Scientist: The target is a MaoC-like domain-containing protein from a Rhodobiaceae bacterium.

Target sequence: MSATPRPIREGDAFDLATHVFTADEIVAFASRFDPQPFHLEDDAARAMHFGRLSASGWHSAALFVRLFSQALAREHVRARLGPWQRIHALRWLKPARLGDAFAFTAKITGLAADRDRVGWQVATVHGEGMNQLGELAFVLNADVLIFNG

Starting minibinder: MTFEEIDIDEEDDGGPEKLAIYFIKFYRLMPNEDDDEEKLDKLAKLFQAAQKDPNKANLKKLEDYVEEIEESQ

In silico complex, binder last:
Amino acid sequence: MSATPRPIREGDAFDLATHVFTADEIVAFASRFDPQPFHLEDDAARAMHFGRLSASGWHSAALFVRLFSQALAREHVRARLGPWQRIHALRWLKPARLGDAFAFTAKITGLAADRDRVGWQVATVHGEGMNQLGELAFVLNADVLIFNG
Amino acid sequence: MTFEEIDIDEEDDGGPEKLAIYFIKFYRLMPNEDDDEEKLDKLAKLFQAAQKDPNKANLKKLEDYVEEIEESQ
């Protein structure tokens, strides 16, 4: 069985890690990108249907992209991540509340040669964030360029 | 505030997809803790402006900045 890195293939799956949302990071991210009261103050969030301080949905998207990039750098695959191209779906199905743990995963559901760039392919990536209750909370389905050798 | 499924239409090059694609394009370029605070602050201002009012001019400013950073990489 070979230990040599291999190109990414359709059907490849990645465990991207579990992230626990802390109060300081929720507030720091939202203060910069999405400064709404229920992302900044627990008292404000308690007065609303969120029930607790909650992360911006954009926070989950940023985490997914970072974790996917890191996974490609650490896996036994021979691929370089290029620019994201298109978003097919971006969904925030459940809140990421203070103390929640999201398990992020990614799957390569499509792979097509790029017409104009030799060695480059367009990968369709289906990303998910599953919370500690087993509920699907975050989805990103998008195309990204990869150099697959 | 409600949680809802948001489908970004593949044929729609309007505000929601542009906002999202340029946000994740930027985060691919700044994947670690060495991120430039000045670049993060500039992106955040452009992102909030486009989120609040997704007109052509605001989306273009965001697009141009992200493409500038992509080209400098």
């Amino acid at each position: 069985m070979s230990a040599t890195p291999r190109p990414i293939r359709e059907g490849d799956a990645f465990d991207l890690a579990t992230h626990v949302f802390t109060a300081d990071e929720i507030v720091a991210f939202a203060s910069r990108f999405d400064p709404q009261p229920f992302h900044l103050e627990d008292d404000a969030a308690r007065a609303m249907h969120f029930g607790r301080l909650s992360a911006s949905g954009w926070h989950s998207a940023a985490l997914f992209v970072r974790l996917f990039s890191q996974a490609l750098a650490r896996e036994h695959v021979r691929a370089r991540l290029g620019p994201w191209q298109r978003i097919h779906a971006l969904r925030w199905l459940k809140p990421a509340r203070l103390g929640d743990a999201f398990a992020f995963t990614a799957k390569i559901t499509g792979l097509a040669a790029d017409r104009d760039r030799v060695g480059w392919q367009v990968a369709t990536v289906h990303g998910e964030g599953m919370n500690q209750l087993g509920e699907l909370a975050f989805v990103l389905n998008a195309d990204v360029l990869i150099f697959n050798g | 505030m409600t949680f809802e499924e948001i489908d970004i239409d593949e044929e729609d090059d309007g505000g929601p997809e542009k906002l999202a694609i340029y946000f994740i394009k930027f985060y691919r370029l700044m994947p670690n803790e060495d991120d430039d605070e000045e670049k993060l602050d500039k992106l955040a201002k452009l992102f909030q402006a486009a989120q609040k009012d997704p007109n052509k001019a605001n989306l273009k400013k965001l697009e141009d900045y992200v493409e500038e950073i992509e080209e400098s990489q």

Colleague: All the structures and effects here are model predictions, untested by experiment.

Scientist: What does changing the binder's glutamate 4 to phenylalanine do?

Colleague: It makes no predicted difference. Either side chain at this loop position only grazes the target's Trp92, so the starting design stays.

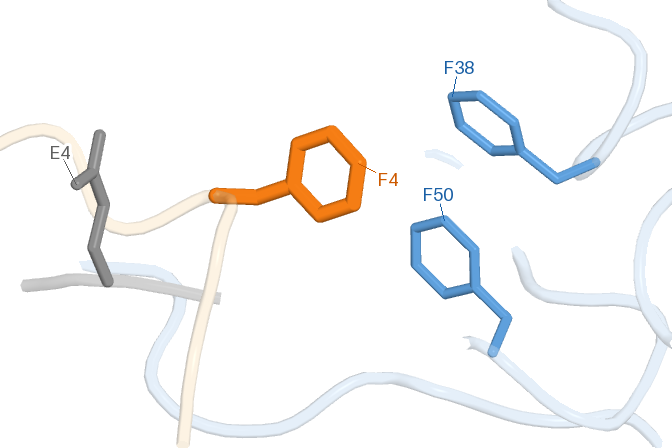
Glutamate 4 to phenylalanine near target Phe38 and Phe50, with the old side chain gray, the new one orange and target residues blue. Here and below, any dashes link polar atoms that lie close in one sampled model; the text goes by what most predictions agree on, which may be fewer bonds.

Scientist: And glutamate 5 to lysine with glutamate 10 to glutamine?

Colleague: The mutant is level in silico and isn't kept. In the same loop, Lys5 just brushes the target's Trp92, while Gln10 gives up contact with its His88.

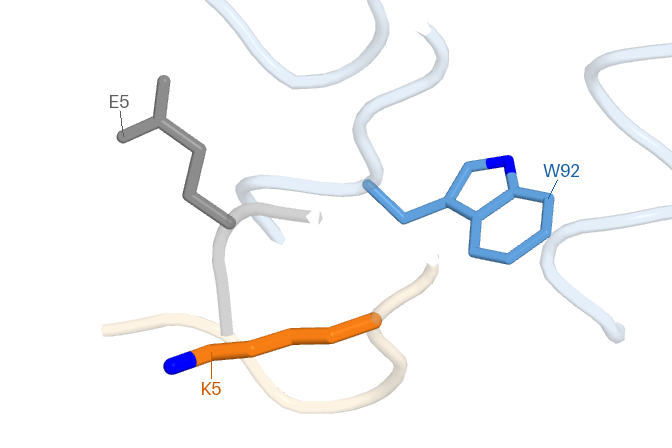
Glutamate 5 to lysine, with target Trp92.

Scientist: Phenylalanine 3 to leucine?

Colleague: No predicted change, so Phe3 stays. The smaller leucine keeps the target's Phe50 but lets go of Lys94 and Pro95, which seem dispensable.

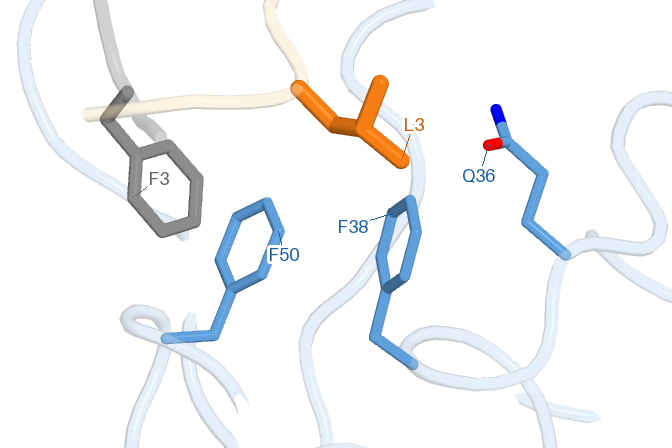
Phenylalanine 3 to leucine, with target Gln36, Phe38 and Phe50.

Scientist: What about phenylalanine 3 to tryptophan and glutamate 37 to proline?

Colleague: They perform about the same in silico, and neither is retained. Trp3 also holds only the target's Phe50. Pro37, in the second helix, forfeits a salt bridge to the target's Arg32 at no evident net cost.

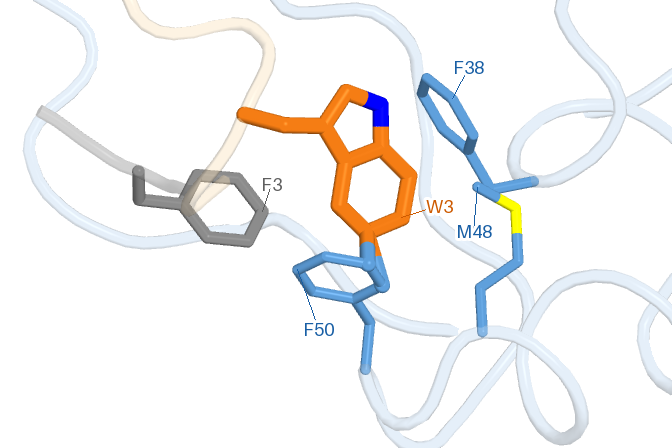
Phenylalanine 3 to tryptophan, with target Phe38, Met48 and Phe50.

Scientist: Aspartate 41 to glutamate?

Colleague: The prediction hardly moves, so Asp41 remains. The longer acid loses its salt bridge to the target's Arg32, suggesting that this pairing isn't essential.

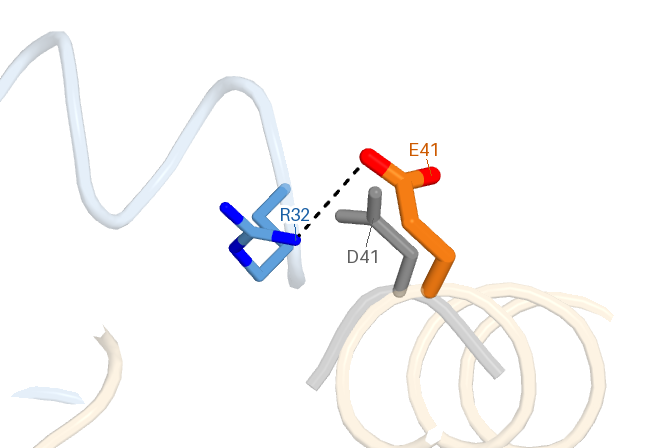
Aspartate 41 to glutamate, with target Arg32.

Scientist: Tyrosine 27 to isoleucine?

Colleague: That is a predicted gain, giving a new best design so far. In the first helix, tyrosine lay against the target's Phe33 and Ala62. Isoleucine meets Ala62 and Val65, while the binder's Phe47 picks up Phe33. A compact, branched side chain probably fits this nonpolar patch better.

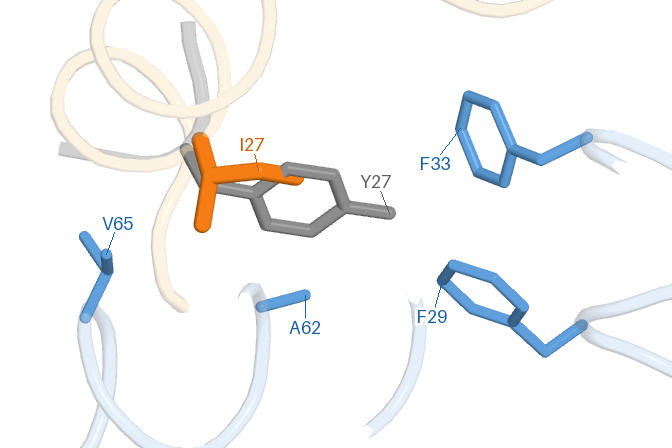
Tyrosine 27 to isoleucine, with target Phe29, Phe33, Ala62 and Val65.

Scientist: On that design, glutamate 17 to phenylalanine and lysine 25 to tryptophan?

Colleague: The mutant underperforms in silico and is dropped. These first-helix residues hydrogen-bonded to the target's backbone, Glu17 at Ile87 and Lys25 at Trp84, and Glu17 also paired with its Arg86. The rings merely rest on Ile87 and Pro83. Lost polar contacts may matter, but neither replacement is isolated.

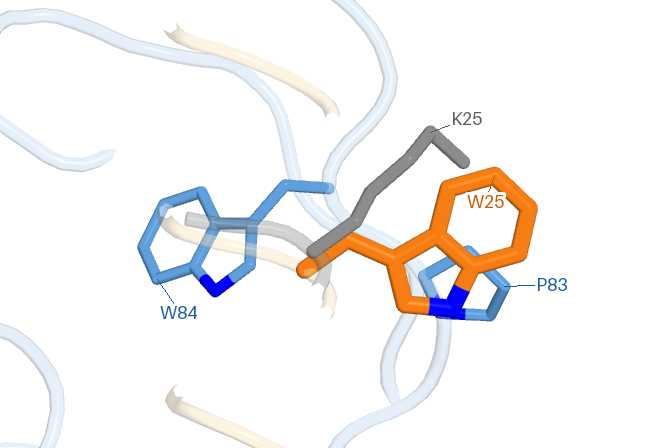
Lysine 25 to tryptophan, with target Pro83 and Trp84.

Scientist: Glutamate 4 to valine with aspartate 41 to glutamate?

Colleague: It's a predicted tie, so the best design so far stands. Val4 gains packing and a backbone hydrogen bond with the target's Trp92, and Glu41 keeps the bridge to its Arg32 this time. The added contacts bring no apparent benefit.

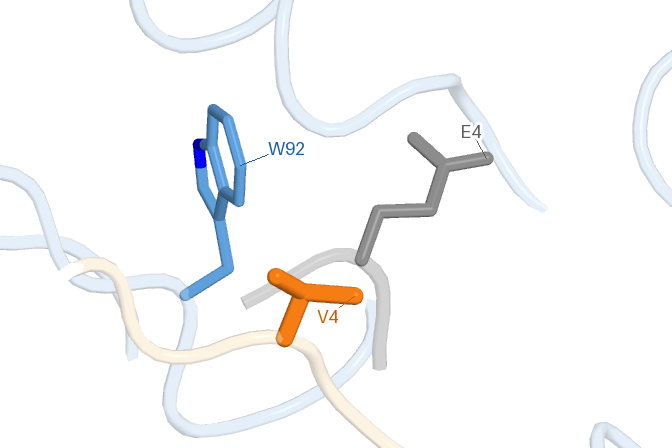
Glutamate 4 to valine, with target Trp92.

Scientist: Glutamate 4 to tyrosine and alanine 20 to lysine?

Colleague: A large predicted loss rules that pair out. Tyr4 still only skims the target's Trp92. Ala20 sat against the target's Trp58, whereas lysine reaches to Leu90, and the binder's Ile21 loses much of its packing. I suspect a long, charged side chain doesn't fit the alanine's space, though both changed together.

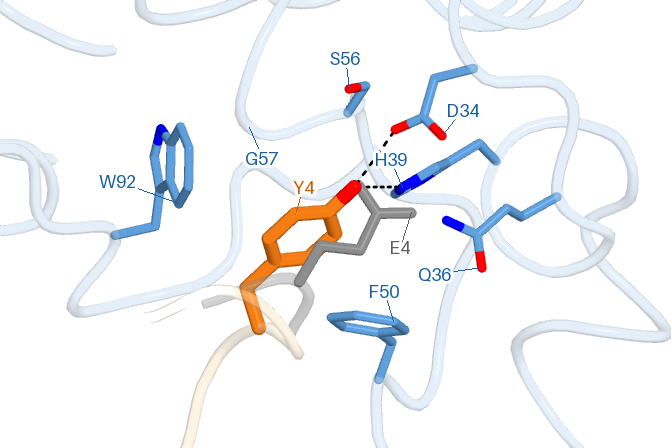
Glutamate 4 to tyrosine, with surrounding target residues including Phe50 and Trp92.

Scientist: Phenylalanine 47 to alanine?

Colleague: This underperforms badly in silico, with no reliable binding arrangement predicted, so Phe47 stays. From the second helix, its ring covers the target's Phe33 and Trp58. A methyl group presumably cannot fill that aromatic site.

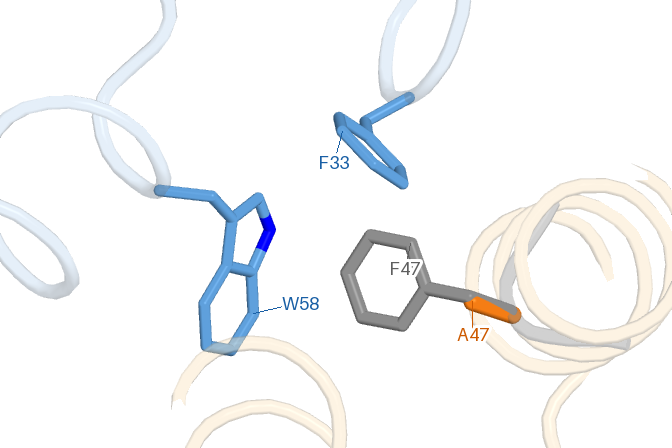
Phenylalanine 47 to alanine, with target Phe33 and Trp58.

Scientist: Leucine 19 to phenylalanine plus phenylalanine 23 to tryptophan?

Colleague: They give a large predicted loss and are discarded. Both lie in the first helix. Phe19 meets the target's Trp58 as leucine did. Trp23 keeps the target's Phe29, Phe33 and Trp58 and hydrogen-bonds to Trp58's backbone, but loses Ala62. Two bulkier residues may crowd this site.

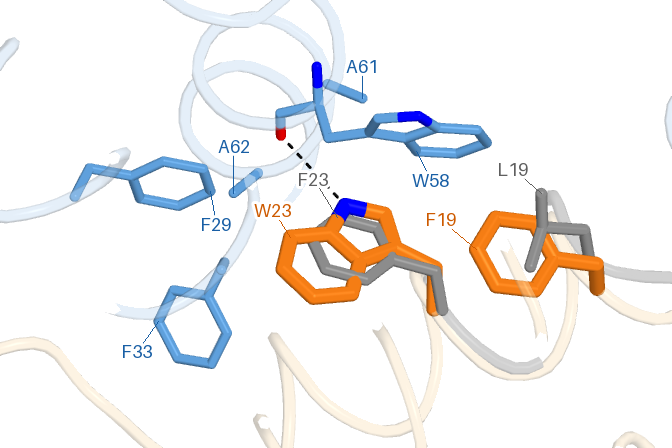
Leucine 19 to phenylalanine and phenylalanine 23 to tryptophan, with target Phe29, Phe33, Trp58, Ala61 and Ala62.

Scientist: Glutamate 10 to glutamine with phenylalanine 23 to valine?

Colleague: The mutant heavily underperforms in silico and is set aside. Gln10 trades a hydrogen bond with the target's Arg86 for packing. Val23 retains only the target's Trp58, leaving Phe29, Phe33 and Ala62. Since Gln10 was tolerated in an earlier pair, an underfilled site at 23 is the likelier cause.

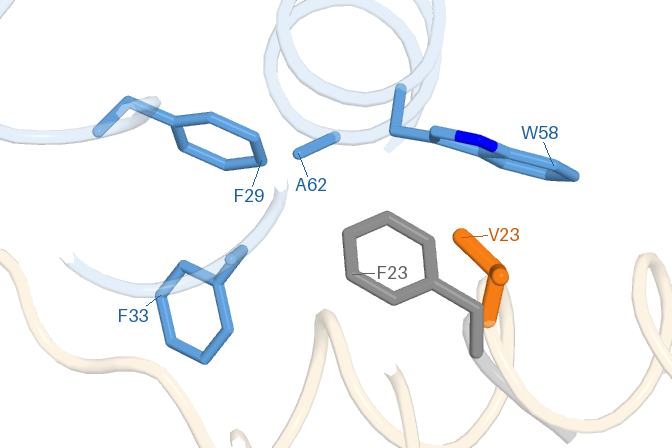
Phenylalanine 23 to valine, with target Phe29, Phe33, Trp58 and Ala62.

Scientist: Isoleucine 24 to leucine?

Colleague: The predicted result is unchanged, and Ile24 remains. Leucine keeps the target's Trp84 and exchanges Val65 and Ile87 for Leu140, so either nonpolar shape seems acceptable.

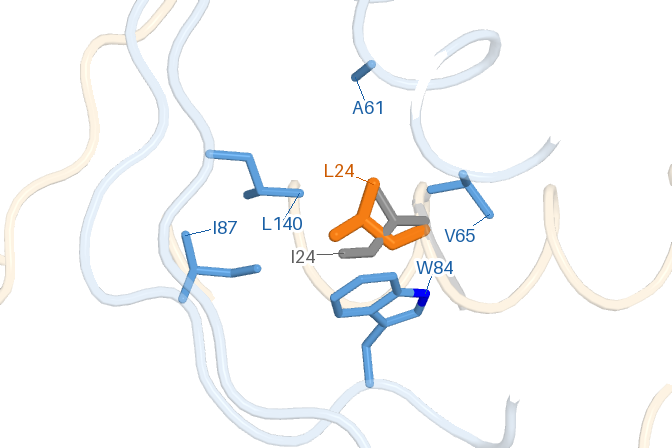
Isoleucine 24 to leucine, with target Val65, Trp84, Ile87 and Leu140.

Scientist: Glutamate 17 to glutamine and lysine 25 to arginine?

Colleague: Together they outperform in silico and become the best design so far. Gln17 gives up the salt bridge to the target's Arg86, but keeps the hydrogen bond to Ile87's backbone and packs against that residue. Arg25 loses the bond to the target's Trp84 but lies along both Pro83 and Trp84.

The aromatic pair lost the same two bonds, so those alone can't explain its result. Keeping the Ile87 bond and Trp84 packing may be the difference, though neither replacement can take sole credit.

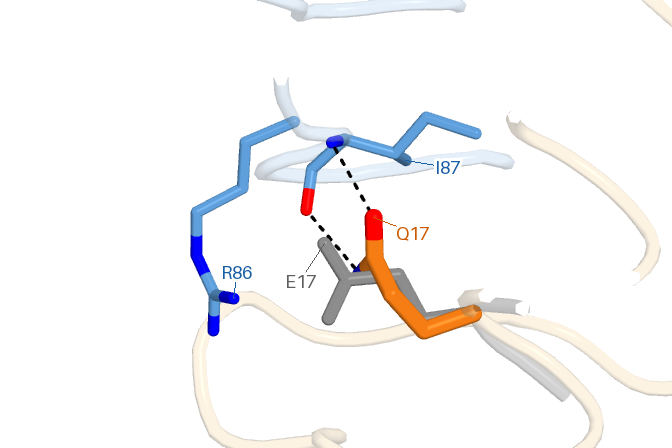
Glutamate 17 to glutamine, with target Arg86 and Ile87.

Scientist: From there, alanine 44 to leucine?

Colleague: That's a predicted loss, so Ala44 stays. Both residues touch the target's Arg32 and Phe33, but with leucine the binder loses salt bridges to Arg32 and Arg66. The extra bulk may shift how the second helix sits.

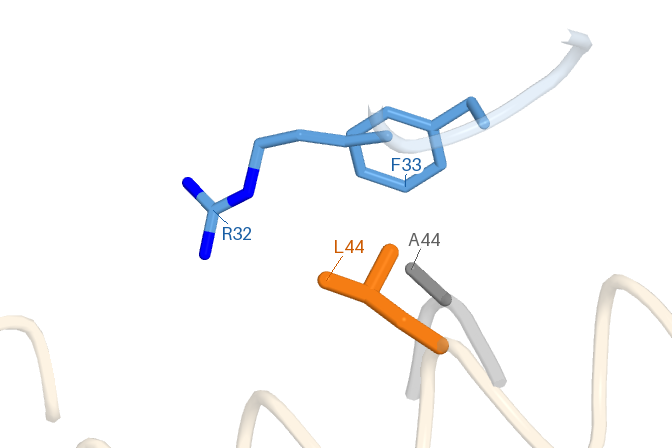
Alanine 44 to leucine, with target Arg32 and Phe33.

Scientist: Threonine 2 to serine and phenylalanine 3 to tyrosine?

Colleague: Neither gain nor loss is predicted, and they aren't adopted. Ser2 drops a faint contact with the target's Leu93, while Tyr3 keeps Pro95 but leaves Trp92 and Lys94. This end of the binder appears forgiving.

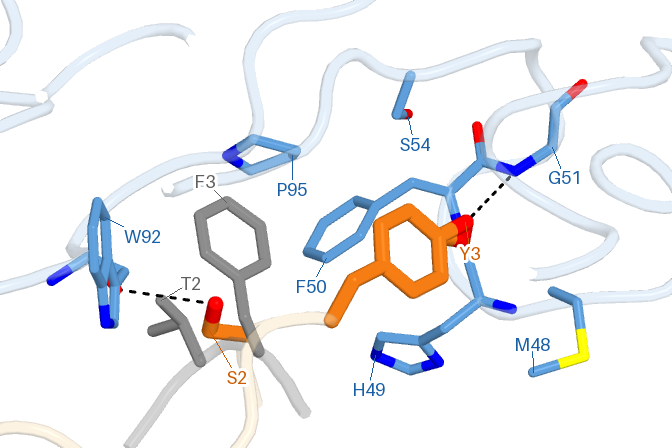
Threonine 2 to serine and phenylalanine 3 to tyrosine, with target residues including Phe50, Trp92 and Pro95.

Scientist: Glutamate 4 to phenylalanine with asparagine 32 to glutamine?

Colleague: The mutant comes out even in silico and isn't kept. Neither original loop residue held the target steadily. Phe4 only grazes its Trp92, and Gln32 its Arg66 and Gln70.

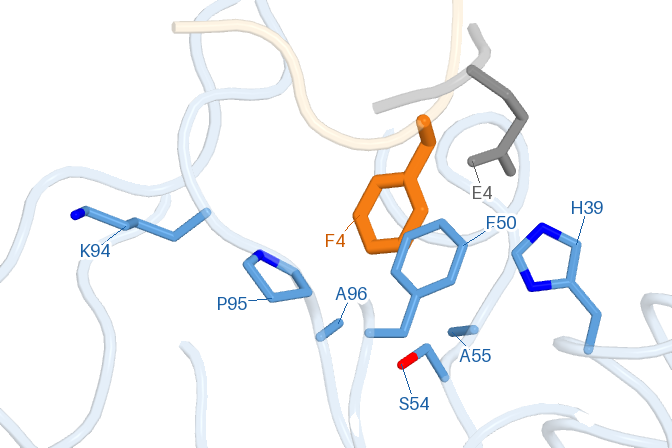
Glutamate 4 to phenylalanine, with target residues including Phe50, Lys94 and Pro95.

Scientist: Which design is best overall?

Colleague: The one carrying tyrosine 27 to isoleucine, glutamate 17 to glutamine and lysine 25 to arginine. It outperforms the start in silico, with a confidently predicted interface.

Final sequence: MTFEEIDIDEEDDGGPQKLAIYFIRFIRLMPNEDDDEEKLDKLAKLFQAAQKDPNKANLKKLEDYVEEIEESQ

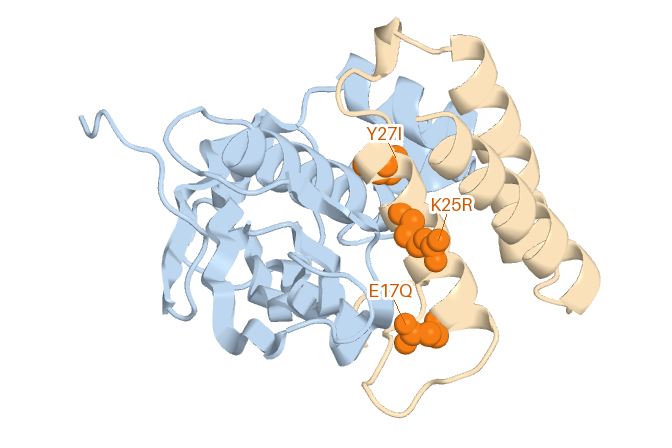
The final complex, target pale blue and binder pale orange, with side chains that differ from the start as orange spheres.

Scientist: So what does this target want from a binder?

Colleague: The predictions favor closely fitted nonpolar packing around the target's Phe33, Trp58, Ala62 and Val65. On the binder, that means phenylalanine at 47 and probably 23, isoleucine at 27, isoleucine or leucine at 24, and small residues at 44 and probably 20. Along the target's stretch from Pro83 to Ile87, they favor binder Gln17 and Arg25 together, combining a backbone hydrogen bond with packing.

Avoid shrinking those phenylalanines, enlarging 19 and 23 together, adding bulk at the alanines, or pairing aromatic residues at 17 and 25. Changes in the binder's opening loop, or to individual salt bridges with the target's Arg32, offer little predicted benefit.